# Reshaping an antibody interface with a RING-type zinc finger

The starting design is an antibody Fv whose VH and VL domains sit across a loop of a RING-type zinc finger protein from *Corchorus olitorius*. All structures and binding effects described here are computed, not measured.

Target sequence: MSDQQENNNNNEAEEFDMADALVMPAPDAKAEADRIRTMVSELPTAPSDDICSICHDDIEQGKQLSCNHVFHQNCIANALIQSGRECPLSRASV

Starting design: VH: QVQLQQSGPELVRPGASVKISCKASGYTKKSLLLNWVKQRPGQGLEWIGWIITNSGITKYNEKFKGKATLTVDKSSSTAFMQLSSLTSEDSAVYFCATKVSSSKEYWGQGTTVTVSS VL: DIVMTQAAFSNPVTLGTSASISCRSSKSLLLYDGSALLYWYLQRPGQSPQLLIYRVSNRGSGVPDRFSGSGSGTDFALRISRVEAEDVGVYYCGQITFLPITFGTGTKLELK

Modelled complex:
């Protein structure tokens, strides 16, 4: 038995039409996703020579959480929407 | 060019522990994210976890918590994986791998661990 | 855990013809920004896996243009337009969108 579905299957932001046909989140879920994306966009932007632990690619300019970890903006937004409002590395509240 | 050189094959008894290494060279970054992957004979790939070499931060597949321990020695640019309480299910080839850019990914040559009574 | 499903064997192909290898995930890999962290690897006999395609459709560095990736959501495919002898091996899809990282069981490409 291998189903360890830890992630919410919500997928789409209001501004992305191609994804709407595949997954359309409920209005409450869409609003929460929008709030998270807005909150992430307002986080401090920081340069980083580190790796984004979400996508495993280099960060040049990323978003810094209060725990000082840095991620690509889209990566951290997606992670918070799917897995809850915690830093993926420190588990600190975002 | 980045290279990941792994330690040689290991033949070990059930119940023992083994520590295998992955030495990174030829990179200019301050840090790497090294994944560890298991491949049993004739089977597919199973992710064990990763470690960020600069900070030592790790993430594990839940199935390997208590089995695998990932560490790094920054001074030698060497990552380690220790496997404990070995059983025949642990007999496999173990790879380390890292991305250096979106289009470039490097894999070590693999380390064969054979658990035999 | 996200299960990645592949058939164990492709249909045998003649050199110079095309092949297609499918990968299906048990949950949509589509993220809110329309992207997916879906990768393709080739493991030739006796070798380590080699990156072919990153993020669904982008060729890795040095990968010939006869390899292409496509798909969205739960259904993904790797196409090889002019199969060569060096393409023989096992092809794995893998996803890093959700932890734990999971791979398909592999599809062996065979020549007639």
């Amino acid at each position: 038995m291998s189903d360890q579905q830890e992630n919410n299957n919500n997928n789409e932001a209001e501004e992305f039409d191609m994804a709407d046909a595949l997954v359309m989140p409920a209005p409450d879920a869409k609003a929460e996703a929008d709030r998270i994306r807005t909150m992430v966009s307002e986080l401090p932007t920081a340069p980083s020579d580190d790796i984004c632990s979400i996508c495993h690619d280099d960060i040049e300019q990323g978003k810094q959480l209060s725990c000082n970890h840095v991620f690509h903006q889209n990566c951290i937004a997606n992670a918070l929407i799917q897995s809850g409002r915690e830093c993926p590395l420190s588990r600190a509240s975002v | 060019q980045v290279q990941l050189q792994q330690s040689g094959p290991e033949l070990v008894r059930p119940g023992a522990s083994v520590k295998i290494s992955c030495k990174a060279s030829g990179y200019t970054k301050k840090s790497l994210l090294l994944n560890w992957v298991k491949q049993r004979p004739g089977q597919g790939l199973e992710w064990i976890g990763w470690i960020i070499t600069n900070s030592g931060i790790t993430k594990y597949n839940e199935k390997f918590k208590g089995k695998a321990t990932l560490t790094v020695d920054k001074s030698s640019s060497t990552a380690f994986m220790q496997l404990s309480s070995l059983t025949s299910e642990d007999s496999a080839v173990y790879f380390c791998a890292t991305k250096v850019s979106s289009s470039k990914e490097y894999w070590g040559q693999g380390t064969t661990v054979t658990v035999s009574s | 855990d996200i299960v990645m499903t592949q058939a164990a064997f492709s249909n045998p192909v003649t050199l110079g013809t095309s092949a297609s290898i499918s990968c299906r995930s048990s949950k949509s890999l589509l993220l809110y920004d329309g992207s997916a962290l879906l990768y393709w690897y080739l493991q030739r006999p006796g070798q380590s896996p080699q990156l072919l395609i990153y993020r669904v459709s982008n060729r890795g560095s040095g990968v010939p243009d006869r390899f292409s990736g496509s798909g969205s959501g739960t259904d993904f495919a790797l196409r090889i337009s002019r199969v060569e002898a060096e393409d023989v091996g096992v092809y794995y899809c893998g996803q890093i969108t959700f932890l734990p990282i999971t791979f398909g069981t592999g599809t062996k490409l065979e020549l007639k």

Numbering runs sequentially along each chain. Binder residues are marked VH or VL, and unmarked residues belong to the target.

At the centre, VH Leu33, Asn35, Trp50 and Lys99 join VL Leu37 and Ile96 around the target loop from Ile51 to His56. Three salt bridges flank them: VH Lys30 with Asp49, VL Arg55 with Asp57, and VH Lys29 with Asp58. VL Leu31, Tyr32 and Phe98 rest on a target helix at Asn78, Ile81 and Gln82.

## The central loop and its acidic flank

Step 1 combines VH Trp50Gln and VH Lys99His. The tryptophan lies against Ser53 and Leu89, and the lysine against His56. Predicted affinity is far lower, and the variant cannot be placed reliably on the target. Losing the broad indole surface may be responsible, but the two mutations are not separated.

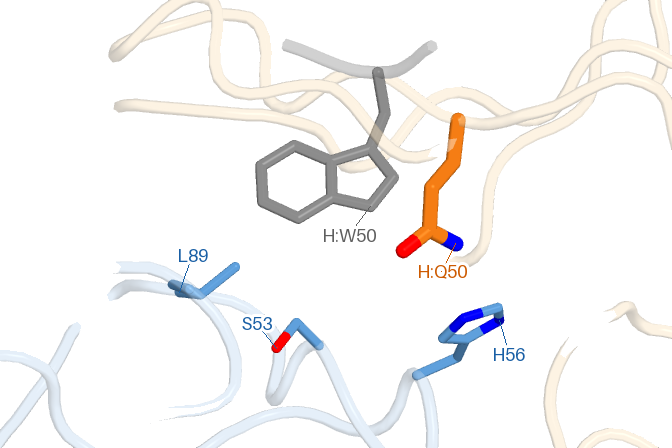
VH Trp50Gln near Ser53, His56 and Leu89, with the old side chain gray, the new one orange and target residues blue. These views use one predicted model apiece and draw its polar contacts as dashes; the text goes by what most predictions agree on, which may be fewer bonds.

Step 2 makes VH Lys99Asp beside His56, and VL Leu30Ala at a position without stable contact. The variant underperforms in silico, and its placement is uncertain. A carboxylate replacing the lysine is plausibly repelled by nearby Asp57.

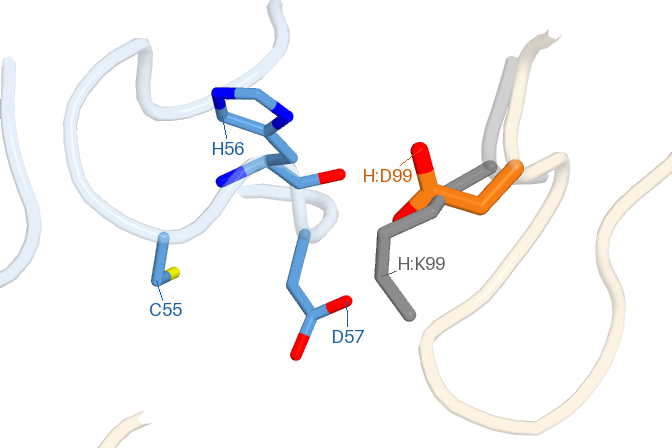
VH Lys99Asp, overlaid on the baseline pose, near Cys55, His56 and Asp57.

Step 3 pairs VH Asn54Arg, where the asparagine grazes Asp50, with VL Leu30Pro, again replacing the unengaged leucine. The modelled interface improves, and this design becomes the baseline. VH Arg54 forms a salt bridge with Asp49, and VL Pro30 meets Gln82. The pose shifts: VH Ser31 hydrogen-bonds to Asp50, the VL Leu31 backbone bonds to Asn78, and VL Tyr32 reaches Ile54, while VH Asn35 loses its bond to His56. Added positive charge probably suits this acidic flank, although either mutation may contribute.

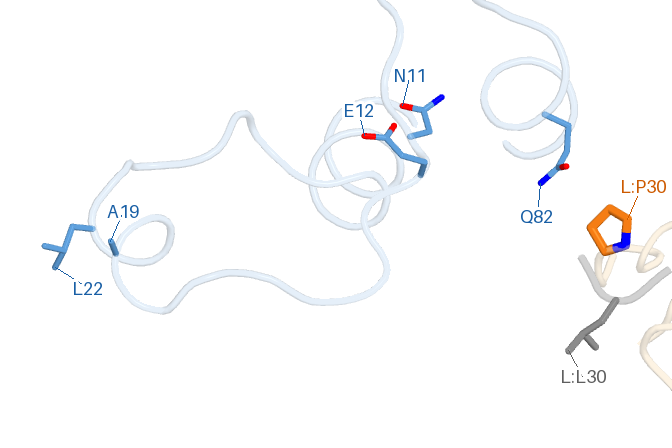
VL Leu30Pro with Gln82, Ala19 and Leu22 among the surrounding target residues.

## Between loop and helix

Step 4 introduces VL Pro30Thr, Leu31Ala and Leu37Phe. The proline contacts Gln82, the first leucine bonds to Asn78 through its backbone, and the second covers Ile54 and Cys55. The combination is predicted to bind worse. VL Thr30 only brushes Gln82, VL Ala31 rests on Asn78, and VL Phe37 keeps Cys55 but loses Ile54. A rigid ring may fit this loop less well than branched leucine.

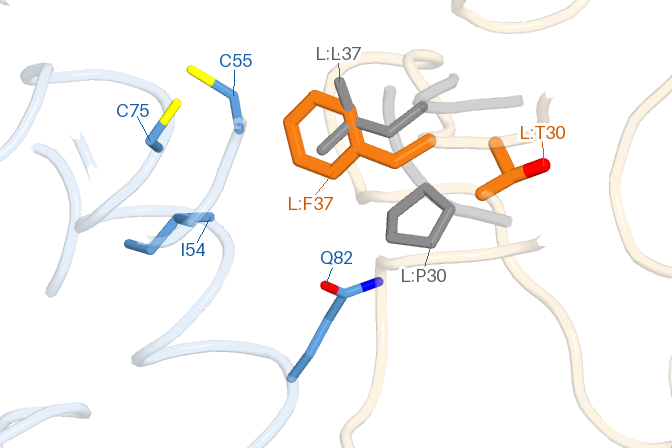
VL Leu37Phe and Pro30Thr with target Ile54, Cys55, Cys75 and Gln82.

Step 5 joins VH Leu32Tyr, at the fringe of Ile51, to VL Pro30Thr beside Gln82. Together they are expected to hurt. The new tyrosine remains peripheral, and the threonine finds no stable partner. VL Leu31 loses its backbone bond, and VL Tyr32 trades Ile54 and Cys75 for Ala33 and Arg37, suggesting that the VL loop settles differently without proline.

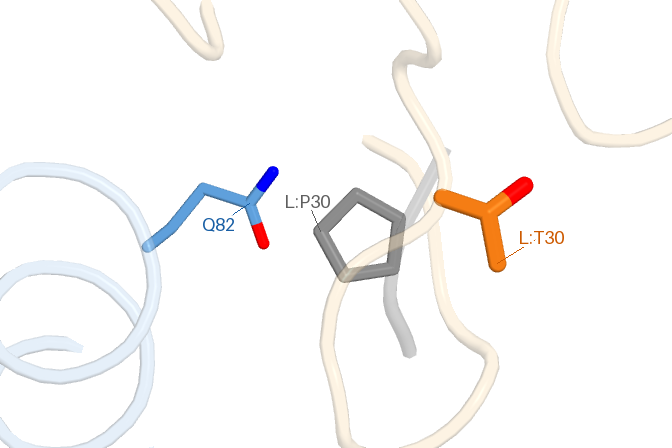
VL Pro30Thr beside Gln82.

Step 6 makes VL Tyr32Arg and VL Arg55Asp. In the baseline, the tyrosine spans Ile54, Cys75 and Asn78, while the arginine just reaches Asp57. The modelled interface deteriorates sharply. VL Arg32 contacts Cys55 and Cys75 and forms a salt bridge with Asp57, but VL Asp55 makes no lasting contact. The new bridge apparently cannot offset removing an aromatic ring and placing an acid near an acidic surface.

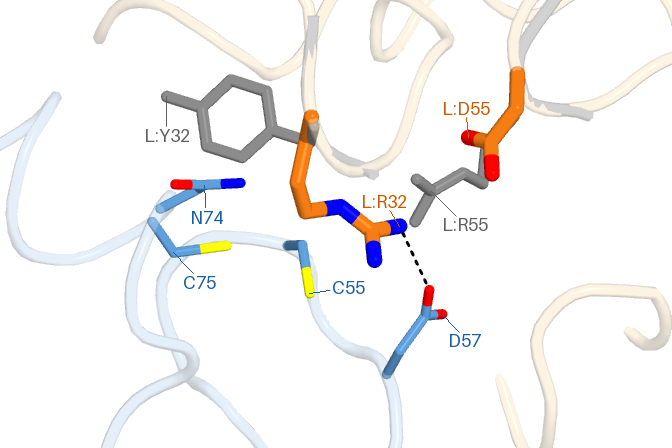
VL Tyr32Arg and Arg55Asp near target Cys55, Asp57, Asn74 and Cys75, with the old binder overlaid on the new pose.

Step 7 combines VH Leu32Tyr, VL Pro30Thr and VL Arg55Glu, replacing residues next to Ile51, Gln82 and Asp57, respectively. Predicted affinity is lower than the baseline's. The tyrosine and threonine make only glancing contacts, while VL Glu55 sits close to Asp57, where repulsion is likely. A hydrogen bond from VH Ser102 to Asp57 also disappears.

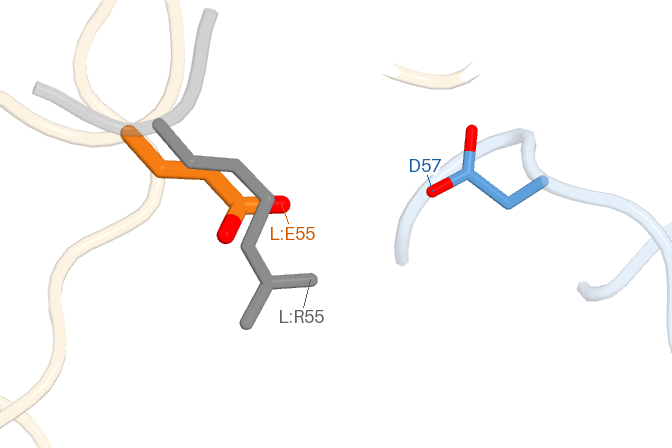
VL Arg55Glu beside Asp57.

Step 8 tests VL Leu31Ala and Leu37Phe with the proline retained, changing the leucines at Asn78 and at Ile54 and Cys55. This pair underperforms in silico. The alanine scarcely reaches Asn78, and the phenylalanine contacts Cys55 and Cys75. As in step 4, it misses Ile54, which may be part of the cost.

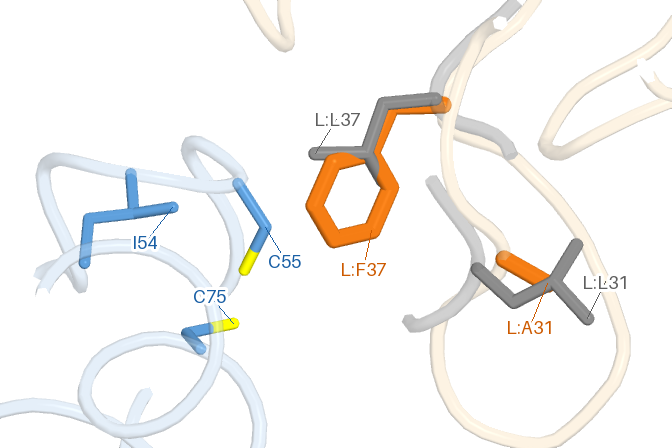
VL Leu37Phe and Leu31Ala with target Ile54, Cys55 and Cys75.

## The VH loops and the VL rim

Step 9 makes VH Lys29Ile and VL Tyr32Gln, replacing the salt-bridge partner of Asp58 and the ring over Ile54, Cys75 and Asn78. The design is predicted to bind worse. Isoleucine merely grazes Asp49, while glutamine keeps Cys75 and Asn78 but not Ile54. VH Arg54 gains a bridge to Asp50, seemingly too little compensation for the lost charge pair and ring.

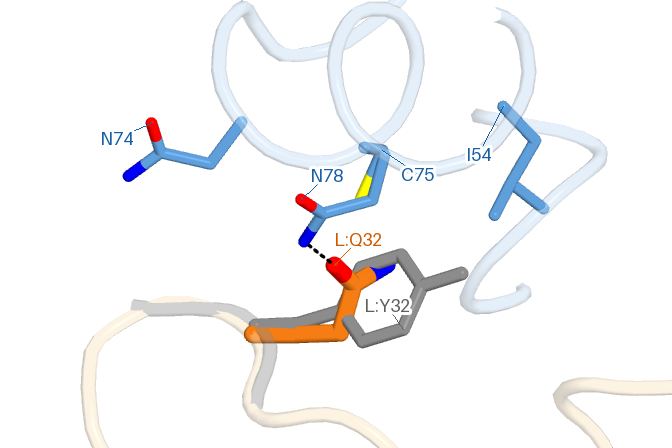
VL Tyr32Gln near Ile54, Asn74, Cys75 and Asn78, with the old binder overlaid on the new pose.

Step 10 introduces VH Arg54Trp at the bridge to Asp49, and VL Phe98Tyr, whose phenylalanine has no persistent contact in this baseline. The modelled interface deteriorates. Tryptophan finds no stable partner, and tyrosine only skims Gln82. Charge therefore seems more useful than bulk at VH position 54.

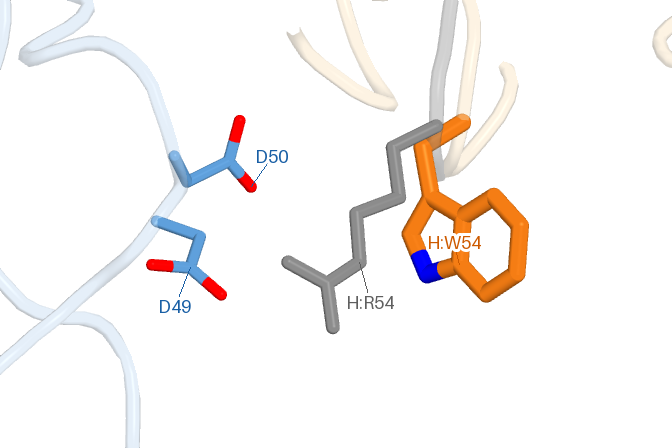
VH Arg54Trp near Asp49 and Asp50.

Step 11 couples VH Lys29Asn, at the Asp58 bridge, with VH Trp50Ser, at the ring beside Ser53. Predicted affinity falls steeply, and no dependable pose emerges. Both variants that give VH position 50 a smaller polar residue fare very poorly, suggesting that the ring matters, although each carries a second mutation.

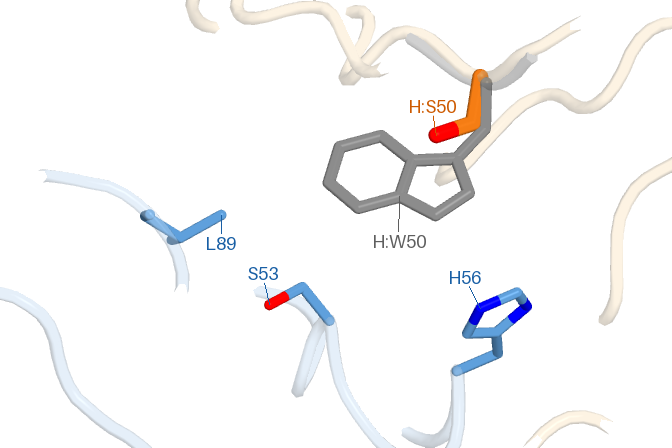
VH Trp50Ser, overlaid on the baseline pose, near Ser53, His56 and Leu89.

Step 12 makes VH Ser31Val and VH Leu33Arg. The serine hydrogen-bonds to Asp50, and the leucine nestles among Ile51, Ser53 and His56. These mutations are expected to hurt greatly, and the binding geometry becomes uncertain. Valine has no hydroxyl to offer, and a long, charged arginine probably fits the leucine's niche badly.

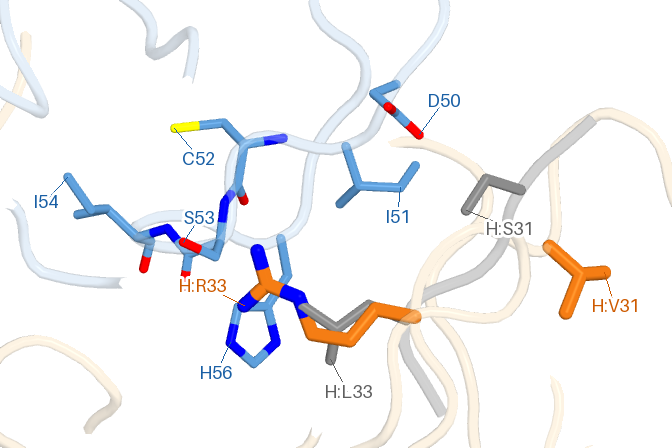
VH Leu33Arg and Ser31Val, overlaid on the baseline pose, near target Asp50, Ile51, Ser53 and His56.

## The helical face and interface edges

Step 13 pairs VL Pro30Ser, at the Gln82 contact, with VL Ile101Leu, where isoleucine lightly touches His56. The variant underperforms in silico. Both new residues make only marginal contact with those partners. VL Leu31 loses its backbone bond and VL Tyr32 moves toward Ala33, again suggesting a rearranged loop.

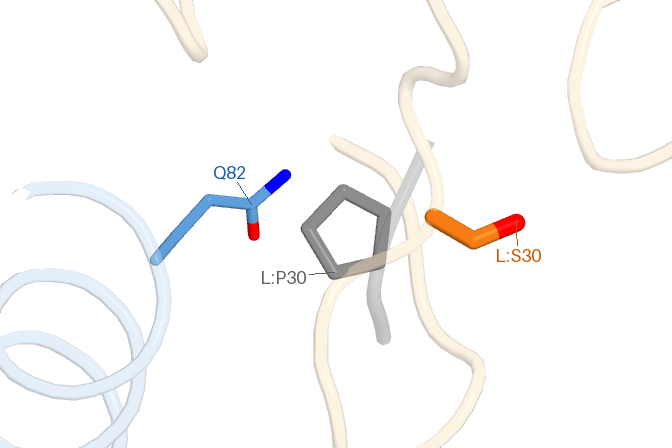
VL Pro30Ser beside Gln82.

Step 14 combines VH Gly56Asp with VL Pro30Thr and Leu31Ala. The glycine has no stable contact, the proline meets Gln82, and the leucine's backbone bonds to Asn78. Predicted affinity is higher, and all three mutations enter the baseline. VL Ala31 rests against Asn78, VL Thr30 grazes Gln82, and VL Tyr32 leaves Ile54, Cys75 and Asn78 for the target's Lys30, Ala33 and Ile81.

VH Asp56 gains no steady partner, so the contacts do not fully explain the result. Step 4 contains the same two VL mutations, and the different outcome could reflect keeping VL Leu37, adding VH Asp56, or both.

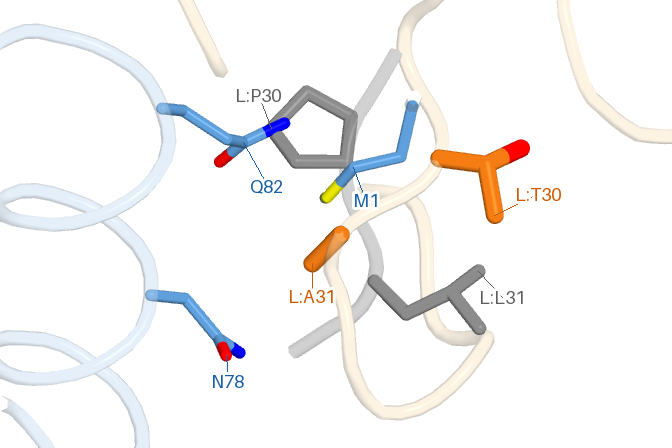
VL Leu31Ala and Pro30Thr near target Met1, Asn78 and Gln82, with the old binder overlaid on the new pose.

Step 15 applies VL Ala31Leu at the Asn78 contact, and VL Leu99Phe at a position without stable contact. The design is predicted to bind far worse. The restored leucine still meets Asn78 and the phenylalanine remains unengaged, while VH Lys59 loses Leu89 and VL Tyr32 loses the target's Lys30. These modest changes do not readily explain so large an effect.

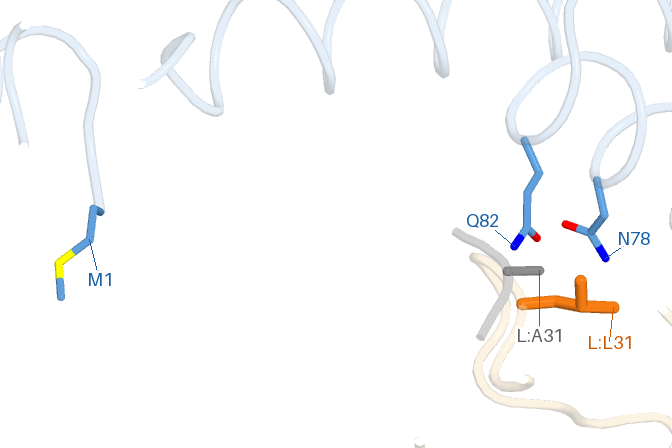
VL Ala31Leu with Met1, Asn78 and Gln82.

Step 16 makes VH Leu32Tyr and VH Leu34Phe. The first leucine brushes Ile51, and the second has no lasting target contact. The pair outperforms the baseline in silico and is kept. Neither ring adds a contact itself, but VH Ser31 and VH Ile52 now press against Ile51, and VH Arg54 against Asp49, while VH Trp50 releases Leu89. The larger residues may reposition their neighbours. Since VH Leu32Tyr also appears in steps 5 and 7, any benefit from it may depend on context.

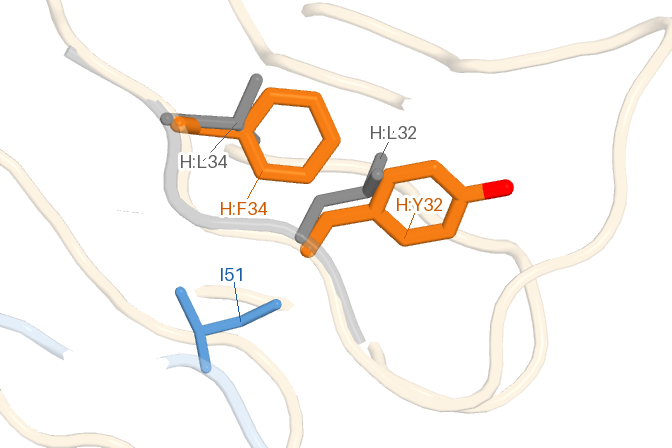
VH Leu32Tyr and Leu34Phe near target Ile51.

## What the target asks of a binder

Step 16 gives the best design, with a confidently modelled interface and far better predicted binding than the start. It carries VH Leu32Tyr, Leu34Phe, Asn54Arg and Gly56Asp, together with VL Leu30Thr and Leu31Ala.

Final design: VH: QVQLQQSGPELVRPGASVKISCKASGYTKKSYLFNWVKQRPGQGLEWIGWIITRSDITKYNEKFKGKATLTVDKSSSTAFMQLSSLTSEDSAVYFCATKVSSSKEYWGQGTTVTVSS VL: DIVMTQAAFSNPVTLGTSASISCRSSKSLTAYDGSALLYWYLQRPGQSPQLLIYRVSNRGSGVPDRFSGSGSGTDFALRISRVEAEDVGVYYCGQITFLPITFGTGTKLELK

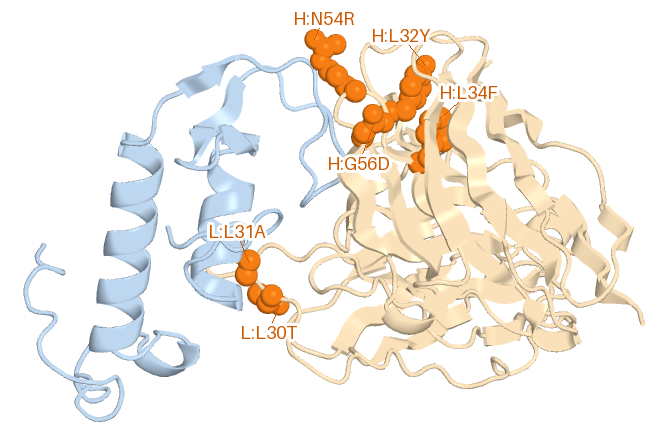
The final complex, with the target pale blue, the binder pale orange and side chains that differ from the start as orange spheres.

The predictions favor a hydrophobic grip on the target's Ile51 to His56 loop, using aromatic VH Trp50 and aliphatic VH Leu33, VH Ile52, VL Leu37 and VL Ile96. Around it they favor positive charge: VH Lys30 and VH Arg54 for Asp49, VH Lys99 and VL Arg55 for Asp57, and VH Lys29 for Asp58. Small polar residues supply hydrogen bonds, from VH Ser31 and VH Ser55 to Asp50 and from VH Asn35 to His56. Against the helices, the favored arrangement has aromatic VL Tyr32 and VL Phe98, with small VL Ala31 when its neighbours suit it.

The predictions argue against shrinking VH Trp50, charging VH Leu33, enlarging VL Leu37, replacing the VL Tyr32 ring, removing the flanking salt bridges or placing acids near Asp57. Because every step changes several residues, these preferences are best treated as features of combinations.